# Minibinder design against a DUF222 domain-containing protein

The target is a DUF222 domain-containing protein from Intrasporangiaceae.

Target sequence: MTNASELLDRAAGHLHAAAHQVEKLGDLRDSLSLRAFAGQIRLNAAGLSGDPQPTDNQQVDWSIPEQLQAALDTLDEIPPLEGPPDLPMWAWHVADLVRSAKDIEAR

Starting binder: SELEKKIAEKIAEIFRVMEELMKELRELHNELKSPEVKSEEEKKKILEERKEVFDEYKDKLRELFDELNELIEELDKEN

Modelled complex:
């Protein structure tokens, strides 16, 4: 059985992987908006966990929206009574990040 | 640039609003975890209040994030 702390760390790991991918794309394109988007993702990750699970190499094949969706799916596994008080705010924000990432892919 | 300063100020405003919300949600969470809350009906009432508190801030946060995204898009057009 996976506890809420492990799920939060895993979700934050997915967010850090997504932020890393977005930062690489922002550096490649010299895009400040992509770097700022990565910052929004990192803000969310910091709110979920101070010690996120490292997922760098295992998640390299996923697209940015897939990484963000994995984070949202992981947060959705957390029972409401076991999660932190601000979980609804962070889950809402992750859902918005998924939408934004899909908009970026669609151009 | 001036646009970059506006973006930084918007991010700071988002942080302040989120911190206010987190403080209120944390207080309700502490109440929910209190040994004095014993029944499932009492727990459900506190969870409903948490939802109501978040709903009050949701529109403000959406507006702030929309404004931030608009500023970021404007900065990209300058580059």
């Amino acid at each position: 059985m996976t506890n809420a702390s492990e799920l939060l760390d895993r979700a934050a790991g997915h967010l850090h992987a997504a932020a890393h991918q977005v930062e690489k794309l922002g550096d490649l394109r010299d895009s400040l908006s992509l770097r700022a988007f990565a910052g929004q993702i990192r803000l969310n990750a910091a709110g979920l966990s101070g010690d996120p699970q490292p997922t760098d190499n295992q998640q390299v094949d996923w697209s940015i929206p897939e990484q963000l969706q994995a984070a949202l799916d992981t947060l959705d596994e957390i029972p409401p009574l076991e999660g932190p008080p601000d979980l609804p705010m962070w889950a809402w924000h992750v859902a918005d990040l998924v939408r934004s990432a899909k908009d970026i892919e669609a151009r | 640039s001036e646009l970059e300063k506006k973006i930084a100020e918007k991010i700071a405003e988002i942080f302040r609003v989120m911190e206010e919300l987190m403080k209120e949600l944390r207080e309700l969470h502490n109440e929910l975890k209190s040994p004095e809350v014993k029944s499932e009906e009492e727990k459900k009432k506190i969870l409903e209040e948490r939802k109501e508190v978040f709903d009050e801030y949701k529109d403000k946060l959406r507006e702030l994030f929309d404004e931030l995204n608009e500023l970021i898009e404007e900065l990209d057009k300058e580059n």

Every structure here, and every gain, loss or tie, is a computed estimate rather than a measurement.

Candidate 1. The binder is mutated from I to V at position 72, in its second helix, where the isoleucine rests against target S33 and A36. The candidate scores level with the starting design, which remains the template. V72 keeps these contacts and also touches target L32, so a slightly smaller branched side chain seems to cover this patch adequately.

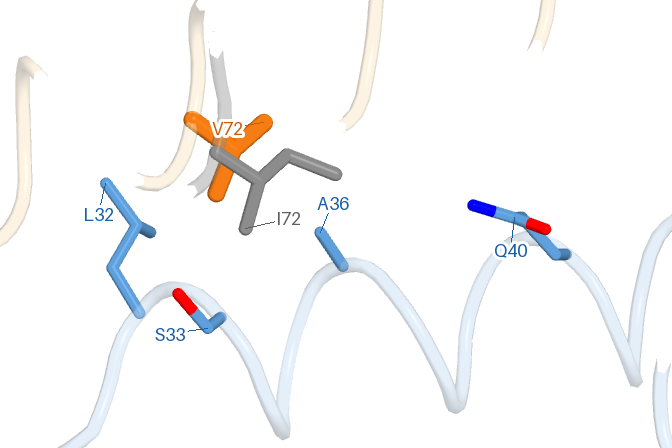
I to V at position 72 with target L32, S33, A36 and Q40; the old side chain is gray, the new one orange and the target's residues blue. Here and below, any dashes link polar atoms that lie close in one sampled model; some don't hold up in repeat predictions, and the text doesn't count them.

Candidate 2. The mutations are L to Q at position 25, in the first helix, and R to Q at position 62, in the second. L25 lies against target D86, while R62 leans on target W92 and forms a salt bridge with D96, close to the like-charged R99. The pair is predicted to be harmful and is dropped. No reliable binding geometry emerges. Losing either the nonpolar contact or the salt bridge could be responsible.

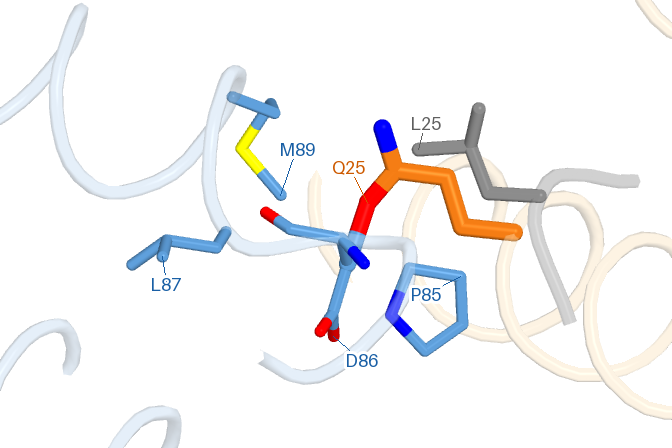
L to Q at position 25, with target P85, D86, L87 and M89.

Candidate 3. The mutation is D to F at position 76, near the end of the second helix. The aspartate hydrogen-bonds to the backbone of target L32 and S33 and to the serine's side chain. The candidate scores below the template, and its placement on the target is uncertain. A phenyl ring cannot replace those hydrogen bonds, which probably explains the loss.

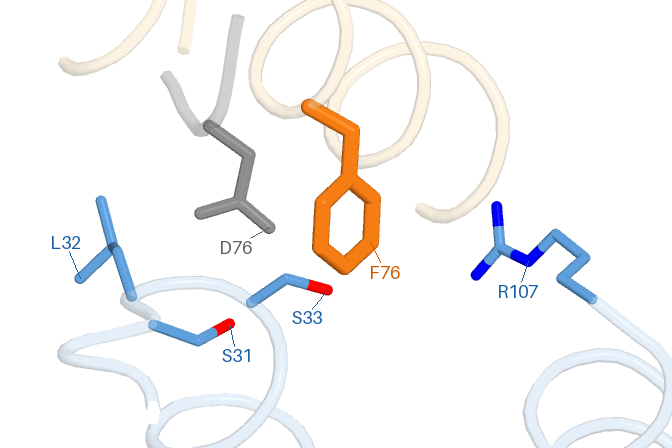
D to F at position 76, with target S31, L32, S33 and R107.

Candidate 4. The second helix takes F to L at position 54, F to L at position 65 and D to E at position 76. F54 touches target P88, M89 and W92, F65 touches Q40, W92 and H93, and D76 bonds to L32 and S33. The result is a large predicted gain and becomes the template. L54 retains P88 and W92, L65 only grazes its surroundings, and binder N69 loses its hydrogen bond to target Q40. E76 hydrogen-bonds to target S31, S33 and the backbone of L32, and also lies against L32. The longer acid may reach this site better, or the leucines may let the helix settle more comfortably, but their shares cannot be separated.

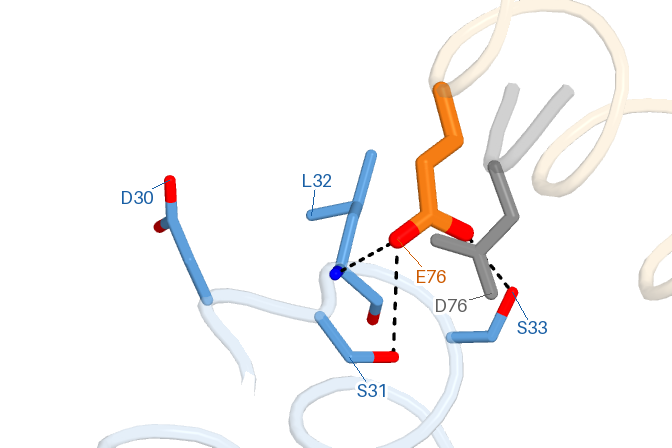
D to E at position 76, with target D30, S31, L32 and S33.

Candidate 5. The mutation is L to I at position 54, where the leucine meets target P88 and W92. It is predicted to be harmless, with no gain, so the template stays. I54 has no consistent target contact and binder R50 leaves target P88, but binder L25 picks up D86, P88 and M89. Packing gained on the first helix may offset what the second gives up.

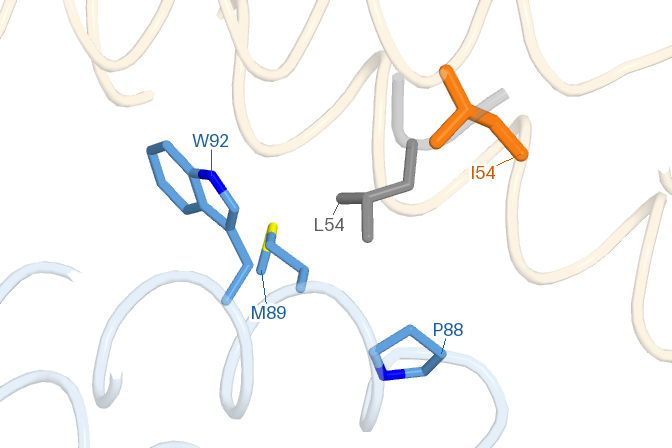
L to I at position 54, with target P88, M89 and W92.

Candidate 6. The first helix takes M to R at position 22, where the methionine lies against target D86 and M89. This candidate is expected to be a stronger binder and becomes the template. R22 keeps both contacts and adds a salt bridge with D86. Arginine probably suits the spot because its hydrocarbon stem can stand in for methionine while its charged tip pairs with the acid.

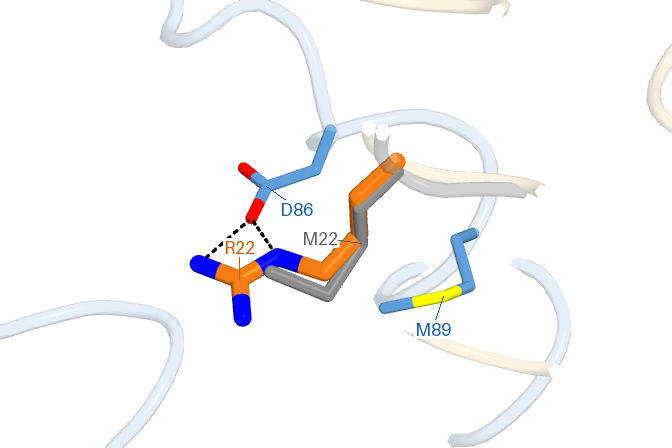
M to R at position 22, with target D86 and M89.

Candidate 7. The mutations are F to Y at position 15, L to I at position 32 and I to L at position 72. In the template, F15 touches target L43, binder L32 touches target L81, and I72 touches target L32 and A36. The candidate is inferior by the score and is set aside. Y15 and I32 keep their partners, but L72 shifts to target S33, and binder L54 loses target W92. Even these conservative changes may disturb how the second helix sits, though none can be blamed alone.

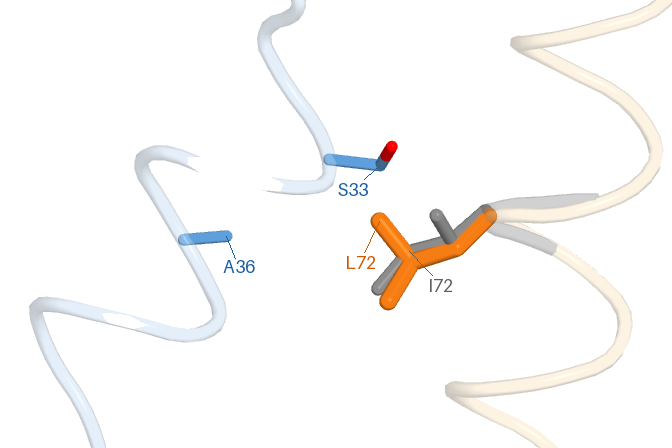
I to L at position 72, with target S33 and A36, the old binder laid onto the new pose.

Candidate 8. The second helix takes R to Y at position 50, N to H at position 69 and E to R at position 76. R50 rests on target P88, N69 brushes Q40, and E76 hydrogen-bonds to S33 and the backbone of L32. A large predicted loss follows, and the template is unchanged. The complex cannot be modelled with confidence. Reversing the charge at position 76 is a plausible cause, since arginine cannot accept hydrogen bonds as glutamate does, but the other mutations may contribute.

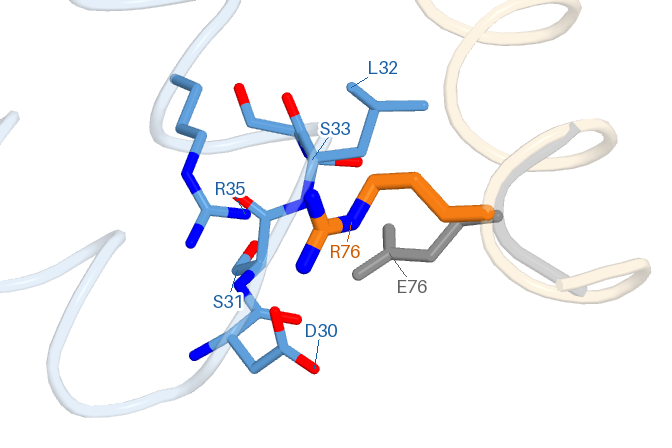
E to R at position 76, with target D30, S31, L32, S33 and R35, the variant laid onto the earlier design's pose.

Candidate 9. The mutations are L to A at position 65, which touches target W92, and E to Y at position 76, which bonds to target L32 and S33. The candidate scores far below the template and is discarded. The prediction settles on no dependable arrangement. Alanine may leave a gap beside the tryptophan, and tyrosine puts a bulky ring where a carboxylate fitted.

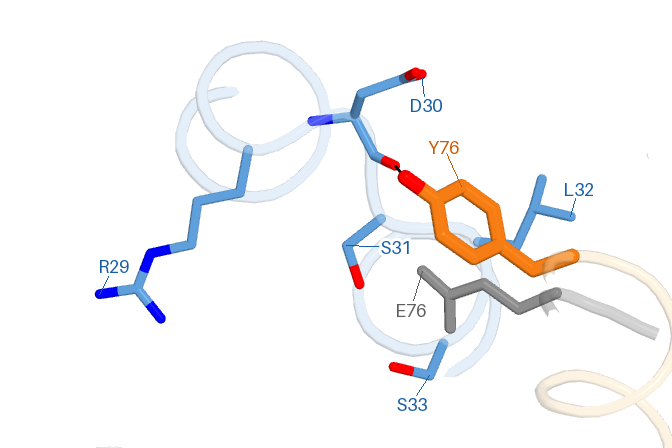
E to Y at position 76, with target R29, D30, S31, L32 and S33.

Candidate 10. The mutation is H to N at position 29, in the first helix, where the histidine lies against target P85. This is predicted to be very harmful and is not kept. N29 touches target L81 instead, and contacts shift widely. Binder F15 gains target A46 and binder M18 and L21 gain D86, while binder R22, R50 and L54 lose M89, P88 and W92, respectively. The histidine ring against the proline may help hold the whole binder in register.

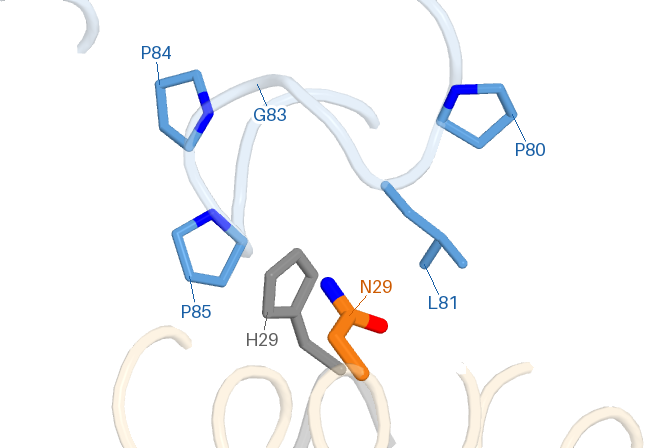
H to N at position 29, with target P80, L81, G83, P84 and P85.

Candidate 11. The binder's C-terminal end takes L to V at position 75, E to Y at position 76 and N to L at position 79. L75 touches target L32, E76 bonds to L32 and S33, and N79 has no lasting contact. The candidate is expected to be a much weaker binder, so the template stands. V75 still touches target L32 and L79 stays free, but Y76 only skims S31. Binder I72 loses target A36, while binder R50 gains a hydrogen bond to the backbone of P85. The missing glutamate bonds are the likeliest cause, in keeping with candidate 3.

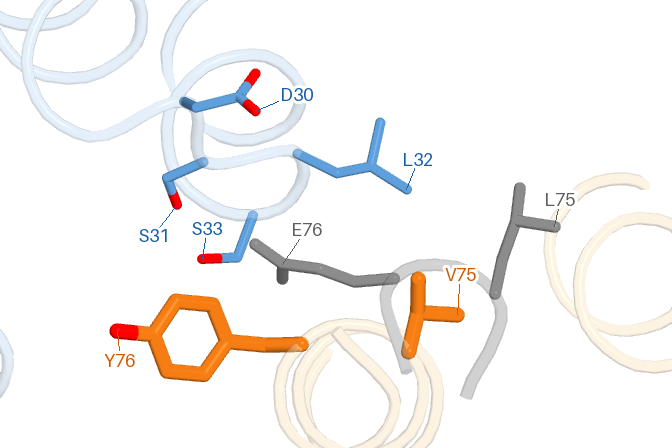
E to Y at position 76 and L to V at position 75, with target D30, S31, L32 and S33.

Candidate 12. The mutation is R to L at position 50, where the arginine lies along target P88. The outcome is a predicted loss, and R50 is retained. L50 finds no regular partner on the target, which suggests that reaching the proline takes a longer side chain.

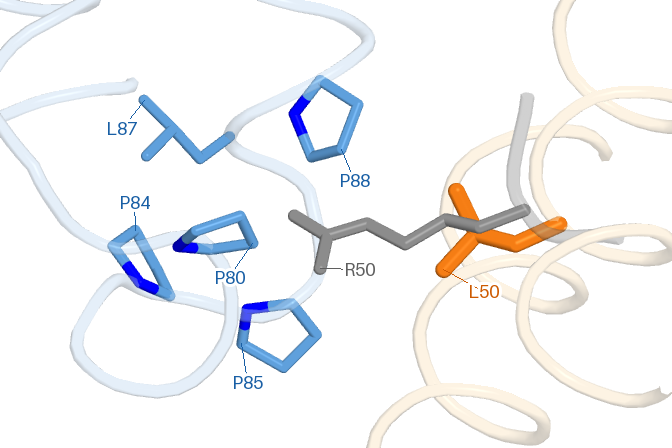
R to L at position 50, with target P80, P84, P85, L87 and P88.

Candidate 13. The mutations are R to L at position 50, I to L at position 72 and E to L at position 76. The old residues contact target P88, L32 and A36, and L32 and S33, respectively. The candidate is far inferior by the score and goes no further. Its position on the target is unresolved. L50 is already unfavorable alone, and removing the hydrogen bonds at position 76 probably deepens the loss, with the role of L72 unclear.

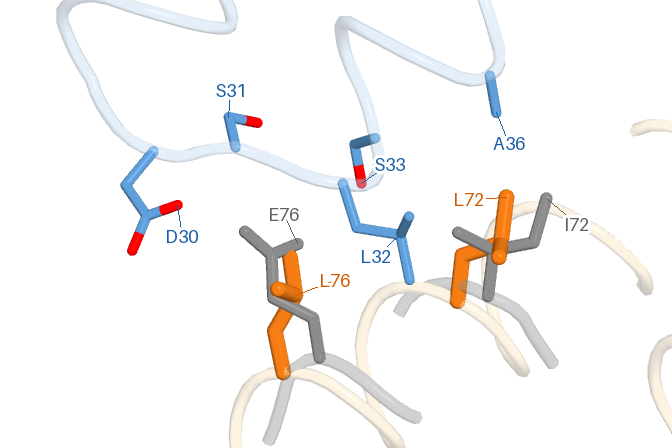
E to L at position 76 and I to L at position 72, with target D30, S31, L32, S33 and A36.

Candidate 14. The mutations are M to Q at position 18, which touches target M89 and W90, and L to V at position 54, which touches target P88 and W92. The candidate scores above the template and replaces it. Q18 keeps M89 and hydrogen-bonds to target H93, while V54 keeps both partners. Binder K33 and R50 gain hydrogen bonds to the backbone of target L81 and P85, respectively; binder L61 gains target H93, and binder F15 leaves L43. The added polar contacts may explain the gain, though neither mutation is tested alone.

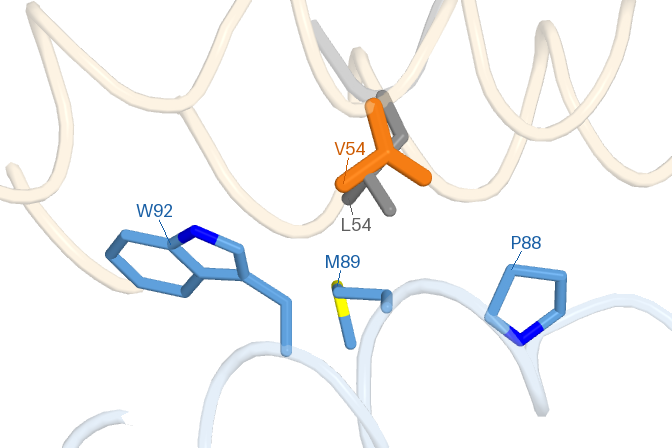
L to V at position 54, with target P88, M89 and W92.

Candidate 15. The mutation is L to G at position 32, late in the first helix, where the leucine meets target L81. The predicted effect is neutral, and the template keeps its leucine. G32 hardly reaches L81, but binder H29 and L47 now contact it, while binder L61 loses target H93. Neighbors apparently make up for the missing side chain.

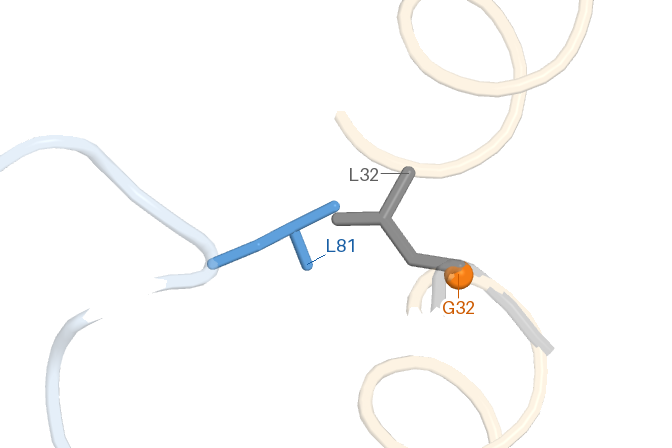
L to G at position 32, with target L81.

Candidate 16. The second helix takes V to L at position 54 and L to F at position 68. V54 touches target P88 and W92, whereas L68 makes no persistent contact. The candidate ties with the template by the score and is not adopted. L54 keeps the same partners, F68 reaches target Q40, and binder N69 hydrogen-bonds to Q40. However, binder L25 loses target D86, P88 and M89, so the changes may cancel.

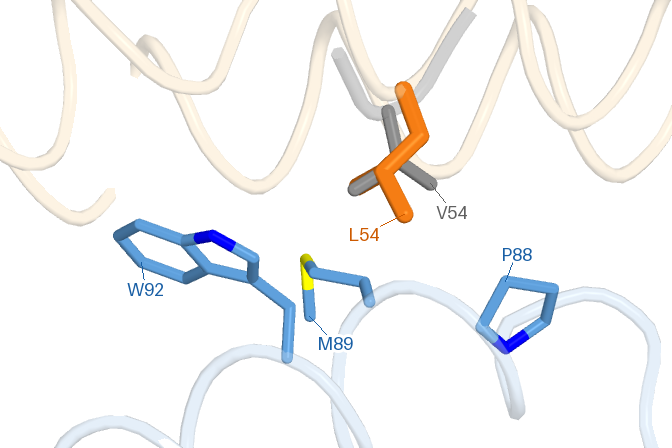
V to L at position 54, with target P88, M89 and W92.

Candidate 17. The mutations are R to H at position 22, L to D at position 32 and K to A at position 58. R22 pairs with target D86 and touches M89, binder L32 touches target L81, and K58 lies on target W92. The combination is predicted to be harmful and is left behind. H22 has a hydrogen bond to D86 in place of the salt bridge and loses M89, while D32 and A58 keep their partners. Binder H29 and I46 gain target L81, but binder K33 and R50 lose their bonds to the target backbone. These polar losses may account for the decline.

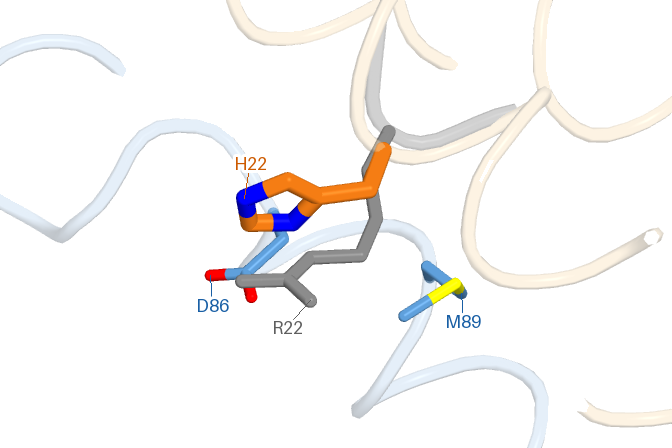
R to H at position 22, with target D86 and M89.

The best design is candidate 14, which scores far above the start and has a confidently predicted interface. It carries M to Q at position 18, M to R at position 22, F to V at position 54, F to L at position 65 and D to E at position 76.

Final binder: SELEKKIAEKIAEIFRVQEELRKELRELHNELKSPEVKSEEEKKKILEERKEVVDEYKDKLRELLDELNELIEELEKEN

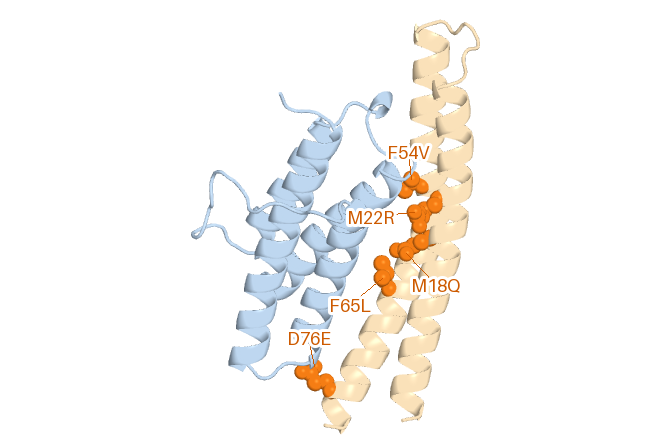
The whole final complex, with the target pale blue, the binder pale orange and the side chains that differ from the start as orange spheres.

The predictions favor a binder that covers the target surface from P85 to W92 and secures its edges with polar contacts. On the first helix, binder L21 and L25 cover target M89, R22 supplies a long, positive side chain for D86, and H29 sets a ring against P85. Q18 offers a hydrogen bond to target H93, although its separate value is unknown.

On the second helix, binder R50 provides the reach for target P85 and P88. Binder V54, K58, L61, R62 and L65 surround target W92, with R62 also pairing with D96. Position 54 accepts valine, leucine or isoleucine. Farther along, target L32 is met by isoleucine or valine at binder position 72 and leucine at 75. Position 76 favors an acid, glutamate in the best design, that can hydrogen-bond around target S31 to S33.

The predictions argue against aromatic, aliphatic or positive residues at position 76, since every candidate carrying one scores lower, though only phenylalanine is tested alone. They also disfavor asparagine at position 29 and leucine at position 50. Removing the side chain at binder position 32, or adding bulk at 68 together with leucine at 54, makes little predicted difference.